# Substitutions in a minibinder directed at an Enterococcus DeoR-like sensor domain

The surface covered by the binder comprised an exposed β-strand, the loops at either end of it, and parts of the flanking helices. It belonged to the C-terminal sensor domain of a DeoR-like transcriptional repressor from Enterococcus, and the binder was a minibinder of 87 residues.

Target sequence: MIFLGFGTTIELMTRYIEPSSSRFVTNSLTGFNLLSEPKRSEFYLIDGLYREKTGAFVGSIANETVQKIGIKKAFVGVNGLKGIEVLNFSIEEGTLQKNVLDNVAEKYLVSVANKFDRSDFYTFYDLRKIDALFTDSTLSAELRSYYQQYTKIIQ

Starting binder sequence: SDDYNRVIATAIRLPGDRARVRILFRGKIIPVIITLGGKGILLYPDGTTIKLELYPDPDSDDPDSFRLRVTLTLADGSETEQIIPVN

In the starting model, the binder's fourth strand paired with the target backbone at F43, L45 and D47. Its third strand lay against target F32, N33 and S36 and reached D47, while the loop after the fourth strand met the target helix bearing I61 and K68. All structures and effects on binding described here were computed, and none was measured. Each step made one substitution in the current lead, the best design up to that point.

1. L42Y, in the binder's fourth strand, was predicted to bind worse than the starting design. The leucine had rested against target L45, whereas the tyrosine variant could not be placed on the target with confidence. A larger ring with a polar tip may have fitted this hydrophobic site poorly, but there were no dependable contacts to confirm it.

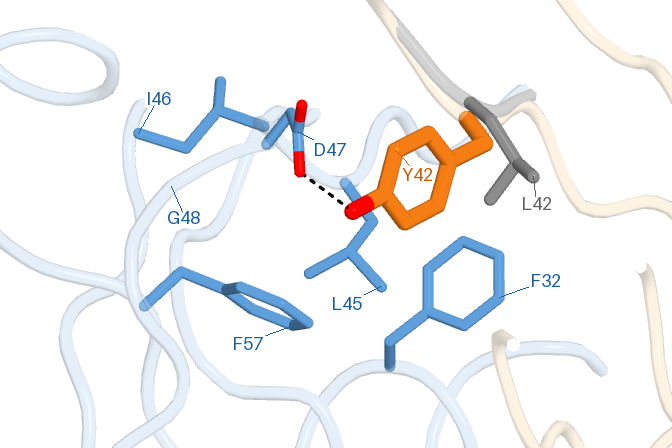
Binder L42Y near target F32, L45, I46 and D47, with the old side chain in gray, the new one in orange and target residues in blue. Only one of the repeated predictions is pictured each time, with dashes for its possible hydrogen bonds; the text goes by what most predictions agree on, which may be fewer bonds.

2. G38S, near the beginning of the same strand, was predicted to bind far better. Glycine had only grazed target E37 and P38, but serine settled against target S36 and F43. A small side chain probably filled space that glycine left empty, and it may also have steadied the strand by restricting the backbone. This variant became the current lead.

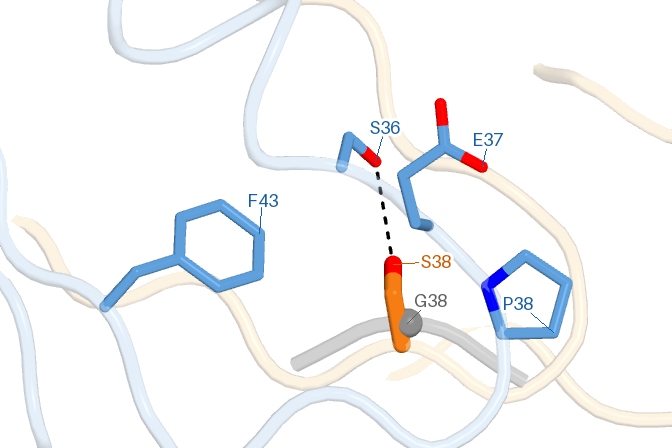
Binder G38S with target S36, E37, P38 and F43.

3. With L43E, also in the fourth strand, the modelled interaction became much weaker. The leucine had formed backbone hydrogen bonds with target L45 and D47 while lying against T65 and I69. No reliable binding arrangement emerged for the glutamate variant. A likely cause was the cost of removing water from a charged group in a largely nonpolar site.

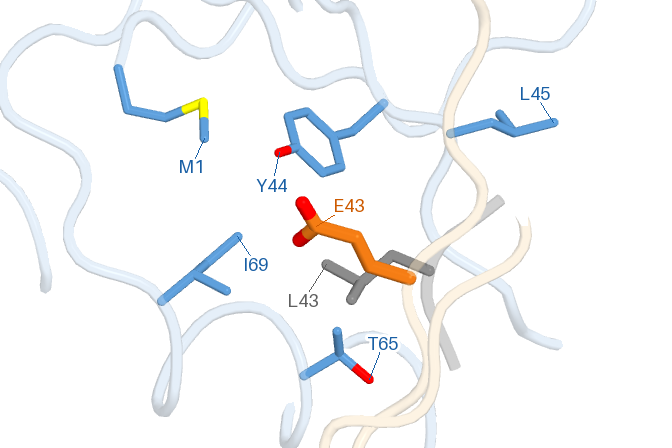
Binder L43E, laid onto the earlier design's pose, with target M1, Y44, L45, T65 and I69.

4. The predicted effect of K51E, in the binder's fifth strand, was positive. Neither lysine nor glutamate made a lasting contact with the target, so the contacts did not explain the gain. Reversing the charge might have altered longer-range electrostatics or the binder's own sheet. K51E joined G38S in the current lead.

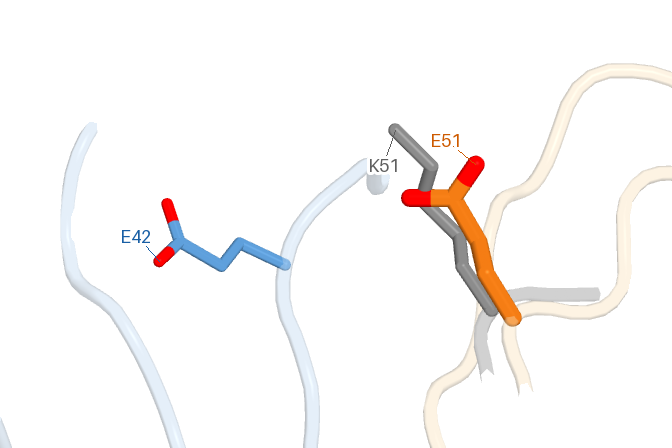
Binder K51E with target E42.

5. P31D, in the third strand, was predicted to be harmless but brought no clear benefit. Proline and aspartate alike only brushed target L29. That such different residues performed about equally suggested a peripheral position, and the current lead kept its proline.

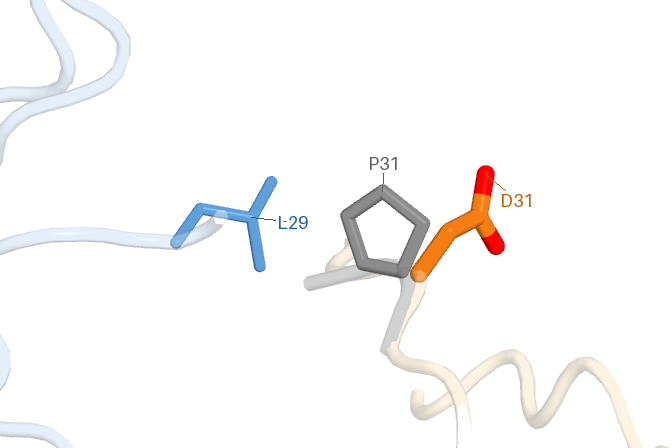
Binder P31D with target L29.

6. The variant carrying Y44H, at the end of the binder's fourth strand, was expected to be a weaker binder. Histidine preserved the tyrosine's packing against target D47 and added a hydrogen bond to it, while binder L42 gained contact with target F32. These additions apparently did not compensate for losing the larger ring, perhaps because a hydrogen bond near solvent must compete with water. The tyrosine was retained.

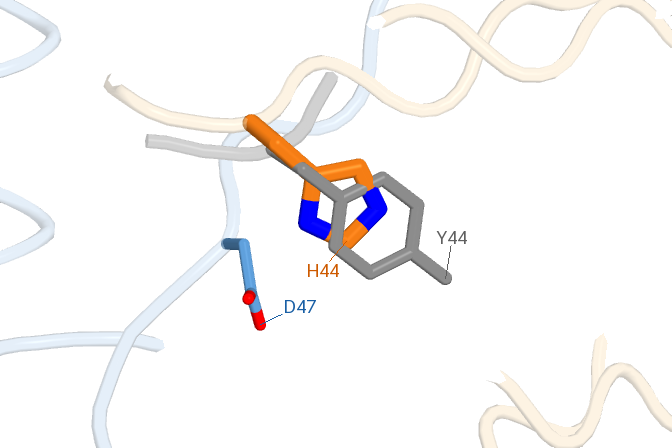
Binder Y44H with target D47.

7. K28P, in the third strand, was predicted to be very harmful. The lysine had lain against target D47, formed a salt bridge with it and donated a hydrogen bond to the backbone of target G48. Proline maintained none of these contacts. Losing a long, positively charged side chain that reached the acidic site was the simplest explanation, although proline, which lacks an amide hydrogen, could also have distorted the strand.

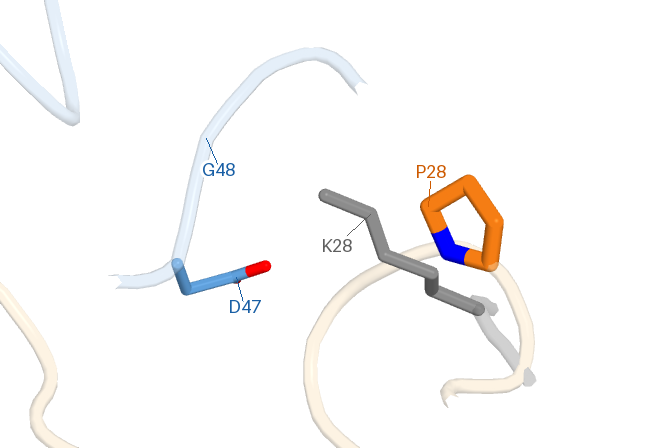
Binder K28P with target D47 and G48.

8. Binder Y44R was predicted to bind far worse than the current lead. Like tyrosine, arginine lay against target D47, and it also formed a salt bridge there. Elsewhere, binder L42 gained contact with target F32, and binder L43 with the target's own Y44. The added contacts did not account for the decline. Together with step 6, the result suggested that the broad tyrosine ring suited this position better than a polar partner for D47, which binder K28 already supplied.

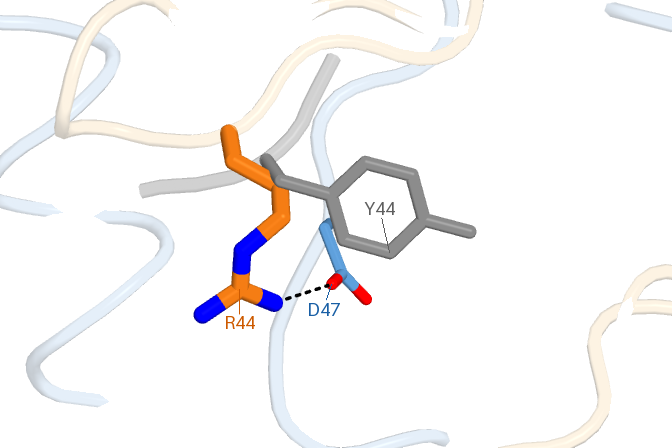
Binder Y44R beside target D47.

9. K39Q, in the binder's fourth strand, had a strongly negative predicted effect. In the current lead, the lysine shared a backbone hydrogen bond with target R40 and lay against S41, and glutamine did the same. The contacts therefore left the loss unexplained. The positive charge may have mattered at a distance, since this stretch of the target included the acidic E37 and E42.

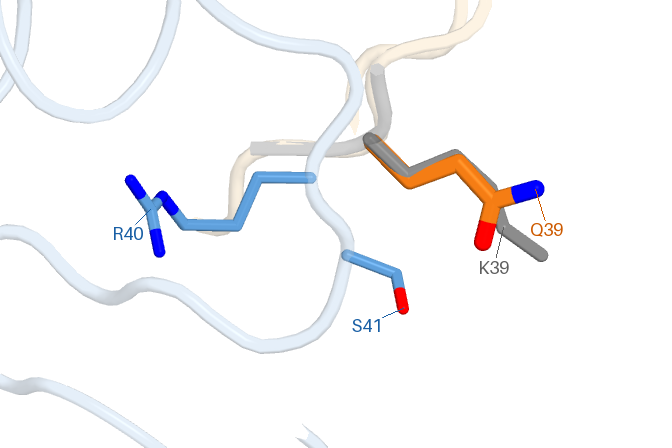
Binder K39Q with target R40 and S41.

10. The modelled interaction grew weaker with binder L43M. Methionine preserved the backbone pairing with target L45 and D47 and the packing against T65 and I69, but touched target Y44 in place of I46. Hydrophobic character alone thus seemed insufficient. The branched leucine probably matched the space between the target's strand and helix more closely than a flexible, unbranched chain.

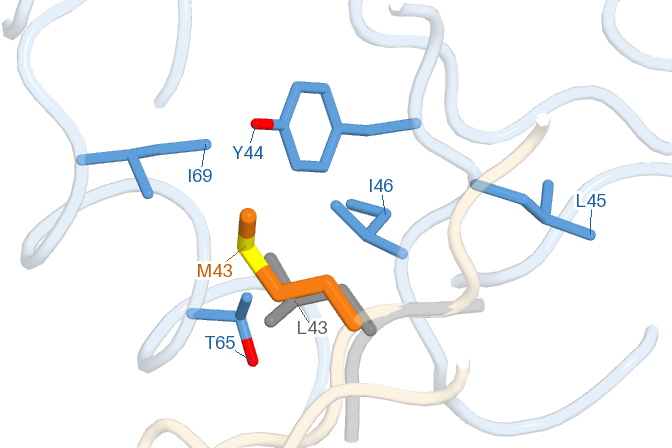
Binder L43M with target Y44, L45, I46, T65 and I69.

11. L43W, at the same position, was expected to give a much weaker binder. The backbone hydrogen bonds again survived, but tryptophan lay against target Y44 and I69 and lost the leucine's contacts with I46 and T65. Its rigid double ring was presumably too bulky to sit where leucine had.

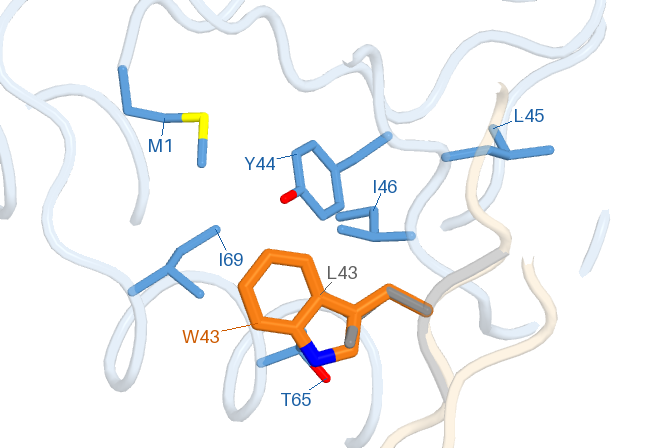
Binder L43W with target M1, Y44, L45, I46, T65 and I69.

12. I33S, in the third strand, was predicted to be harmful. Serine kept the hydrogen bonds from its backbone to target N33 and S36 but lost the isoleucine's packing against N33. A new hydrogen bond from binder S38 to the backbone of target P38, and contact between binder L42 and target F32, did not make up the difference. The isoleucine's bulk, and possibly its preference for strands, appeared useful even against a polar target residue.

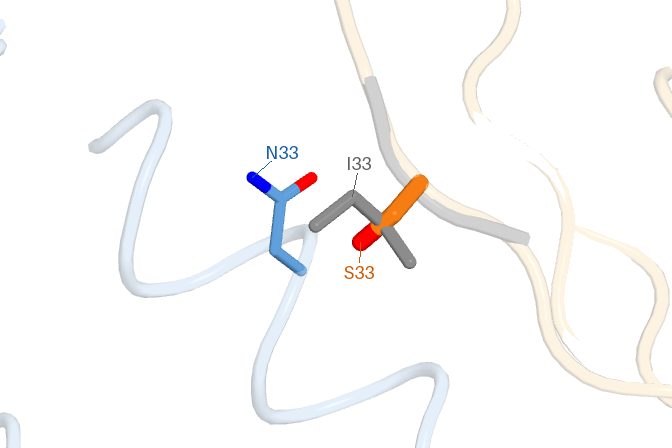
Binder I33S with target N33.

13. G40A, in the middle of the fourth strand, was predicted to bind far worse. Glycine had made only glancing contact with target F32 and F43, yet the alanine variant yielded no trustworthy placement on the target. There may have been no room for even a methyl group beside these aromatic rings. If so, glycine served by letting the strands approach closely, and its sparse contacts did not signal free space.

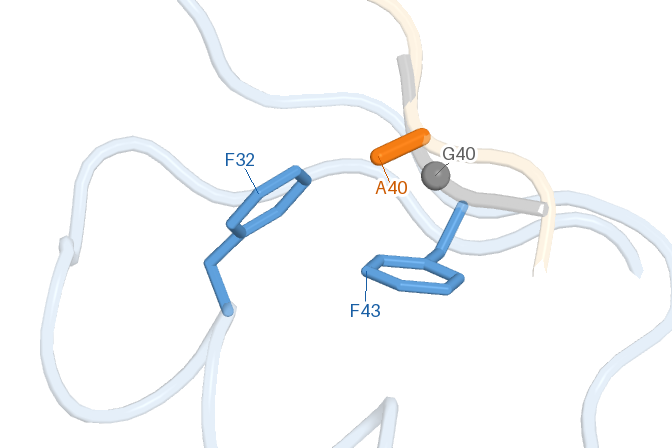
Binder G40A with target F32 and F43.

14. I12L, in the first strand, left the modelled interaction essentially unchanged. Neither residue was in sustained contact with the target, and an exchange between hydrophobic isomers probably disturbed the fold little. The substitution was not carried forward.

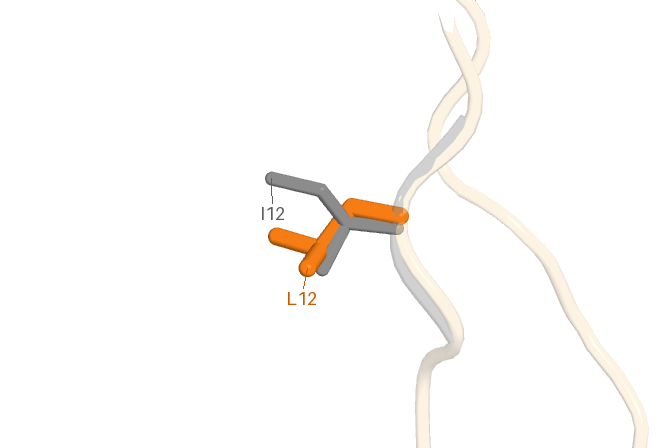
Binder I12L, with no target residue near enough to be drawn.

15. P45R, in the loop after the fourth strand, was predicted to be helpful. In the current lead, proline had contacted only target I61. Arginine kept that contact, lay along target E64 and formed a salt bridge with it. Its backbone also made a hydrogen bond to target K68, as the proline's had in the starting model. The long cationic side chain plausibly helped by reaching an acidic residue that the binder had not yet engaged. P45R was added to the current lead.

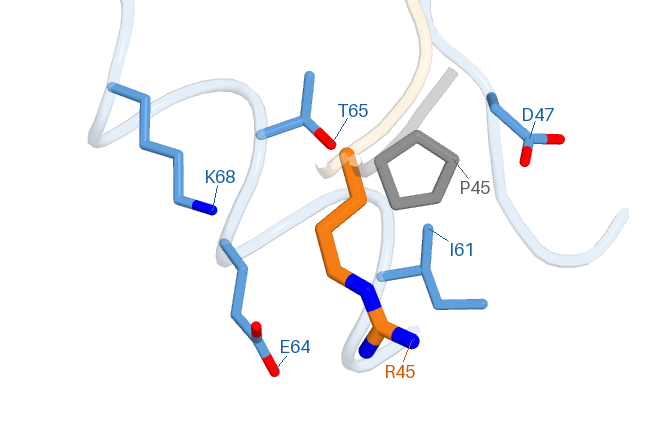
Binder P45R with target D47, I61, E64, T65 and K68.

16. The predicted effect of binder L43V was negative. Valine retained the backbone pairing with target L45 and D47 and the contact with T65, but met target Y44 and no longer reached I69. Binder T35 gained a hydrogen bond to target S36, while binder R45 lost its packing against E64. Valine was probably too short to fill the site, and leucine stayed.

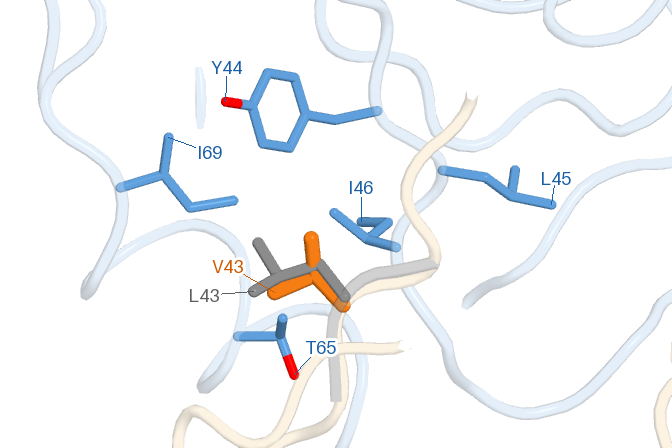
Binder L43V with target Y44, L45, I46, T65 and I69.

The best design overall combined G38S, K51E and P45R. It was predicted to bind far better than the starting design, and its interface was modelled with confidence.

Final binder sequence: SDDYNRVIATAIRLPGDRARVRILFRGKIIPVIITLGSKGILLYRDGTTIELELYPDPDSDDPDSFRLRVTLTLADGSETEQIIPVN

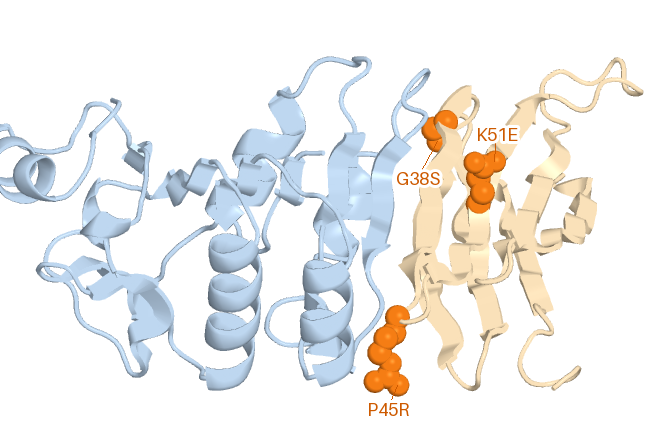
The whole final complex, with the target in pale blue, the binder in pale orange and the side chains changed by G38S, K51E and P45R as orange spheres.

Taken together, the predictions favored a binder that extended the target's sheet. In the final model, the backbones of binder I41 and L43 paired with target F43, L45 and D47, while binder G37 and K39 continued the pairing along target K39 and R40. Along this binder strand, the preferred residues were a small serine at 38, lysine at 39, glycine at 40, leucines at 42 and 43, and an aromatic tyrosine at 44. Position 43, facing target T65 and I69, appeared to need a hydrophobic side chain of leucine's size and shape, since charged, bulkier, unbranched and shorter replacements all fared worse.

Around that strand, the predictions favored long, positively charged side chains at binder 28 and 45, facing target D47 and E64 respectively, and isoleucine at 33 against target N33. Binder V32 and I34 covered target F32 but were never varied, and glutamate was preferred to lysine at binder 51 without any stable contact. The changes most strongly disfavored were proline at 28, glutamine at 39, alanine at 40, glutamate or tryptophan at 43, and arginine at 44. An added hydrogen bond or salt bridge was no assurance of better predicted binding, and the models favored preserving the close fit along the paired strand while gaining contacts at its ends.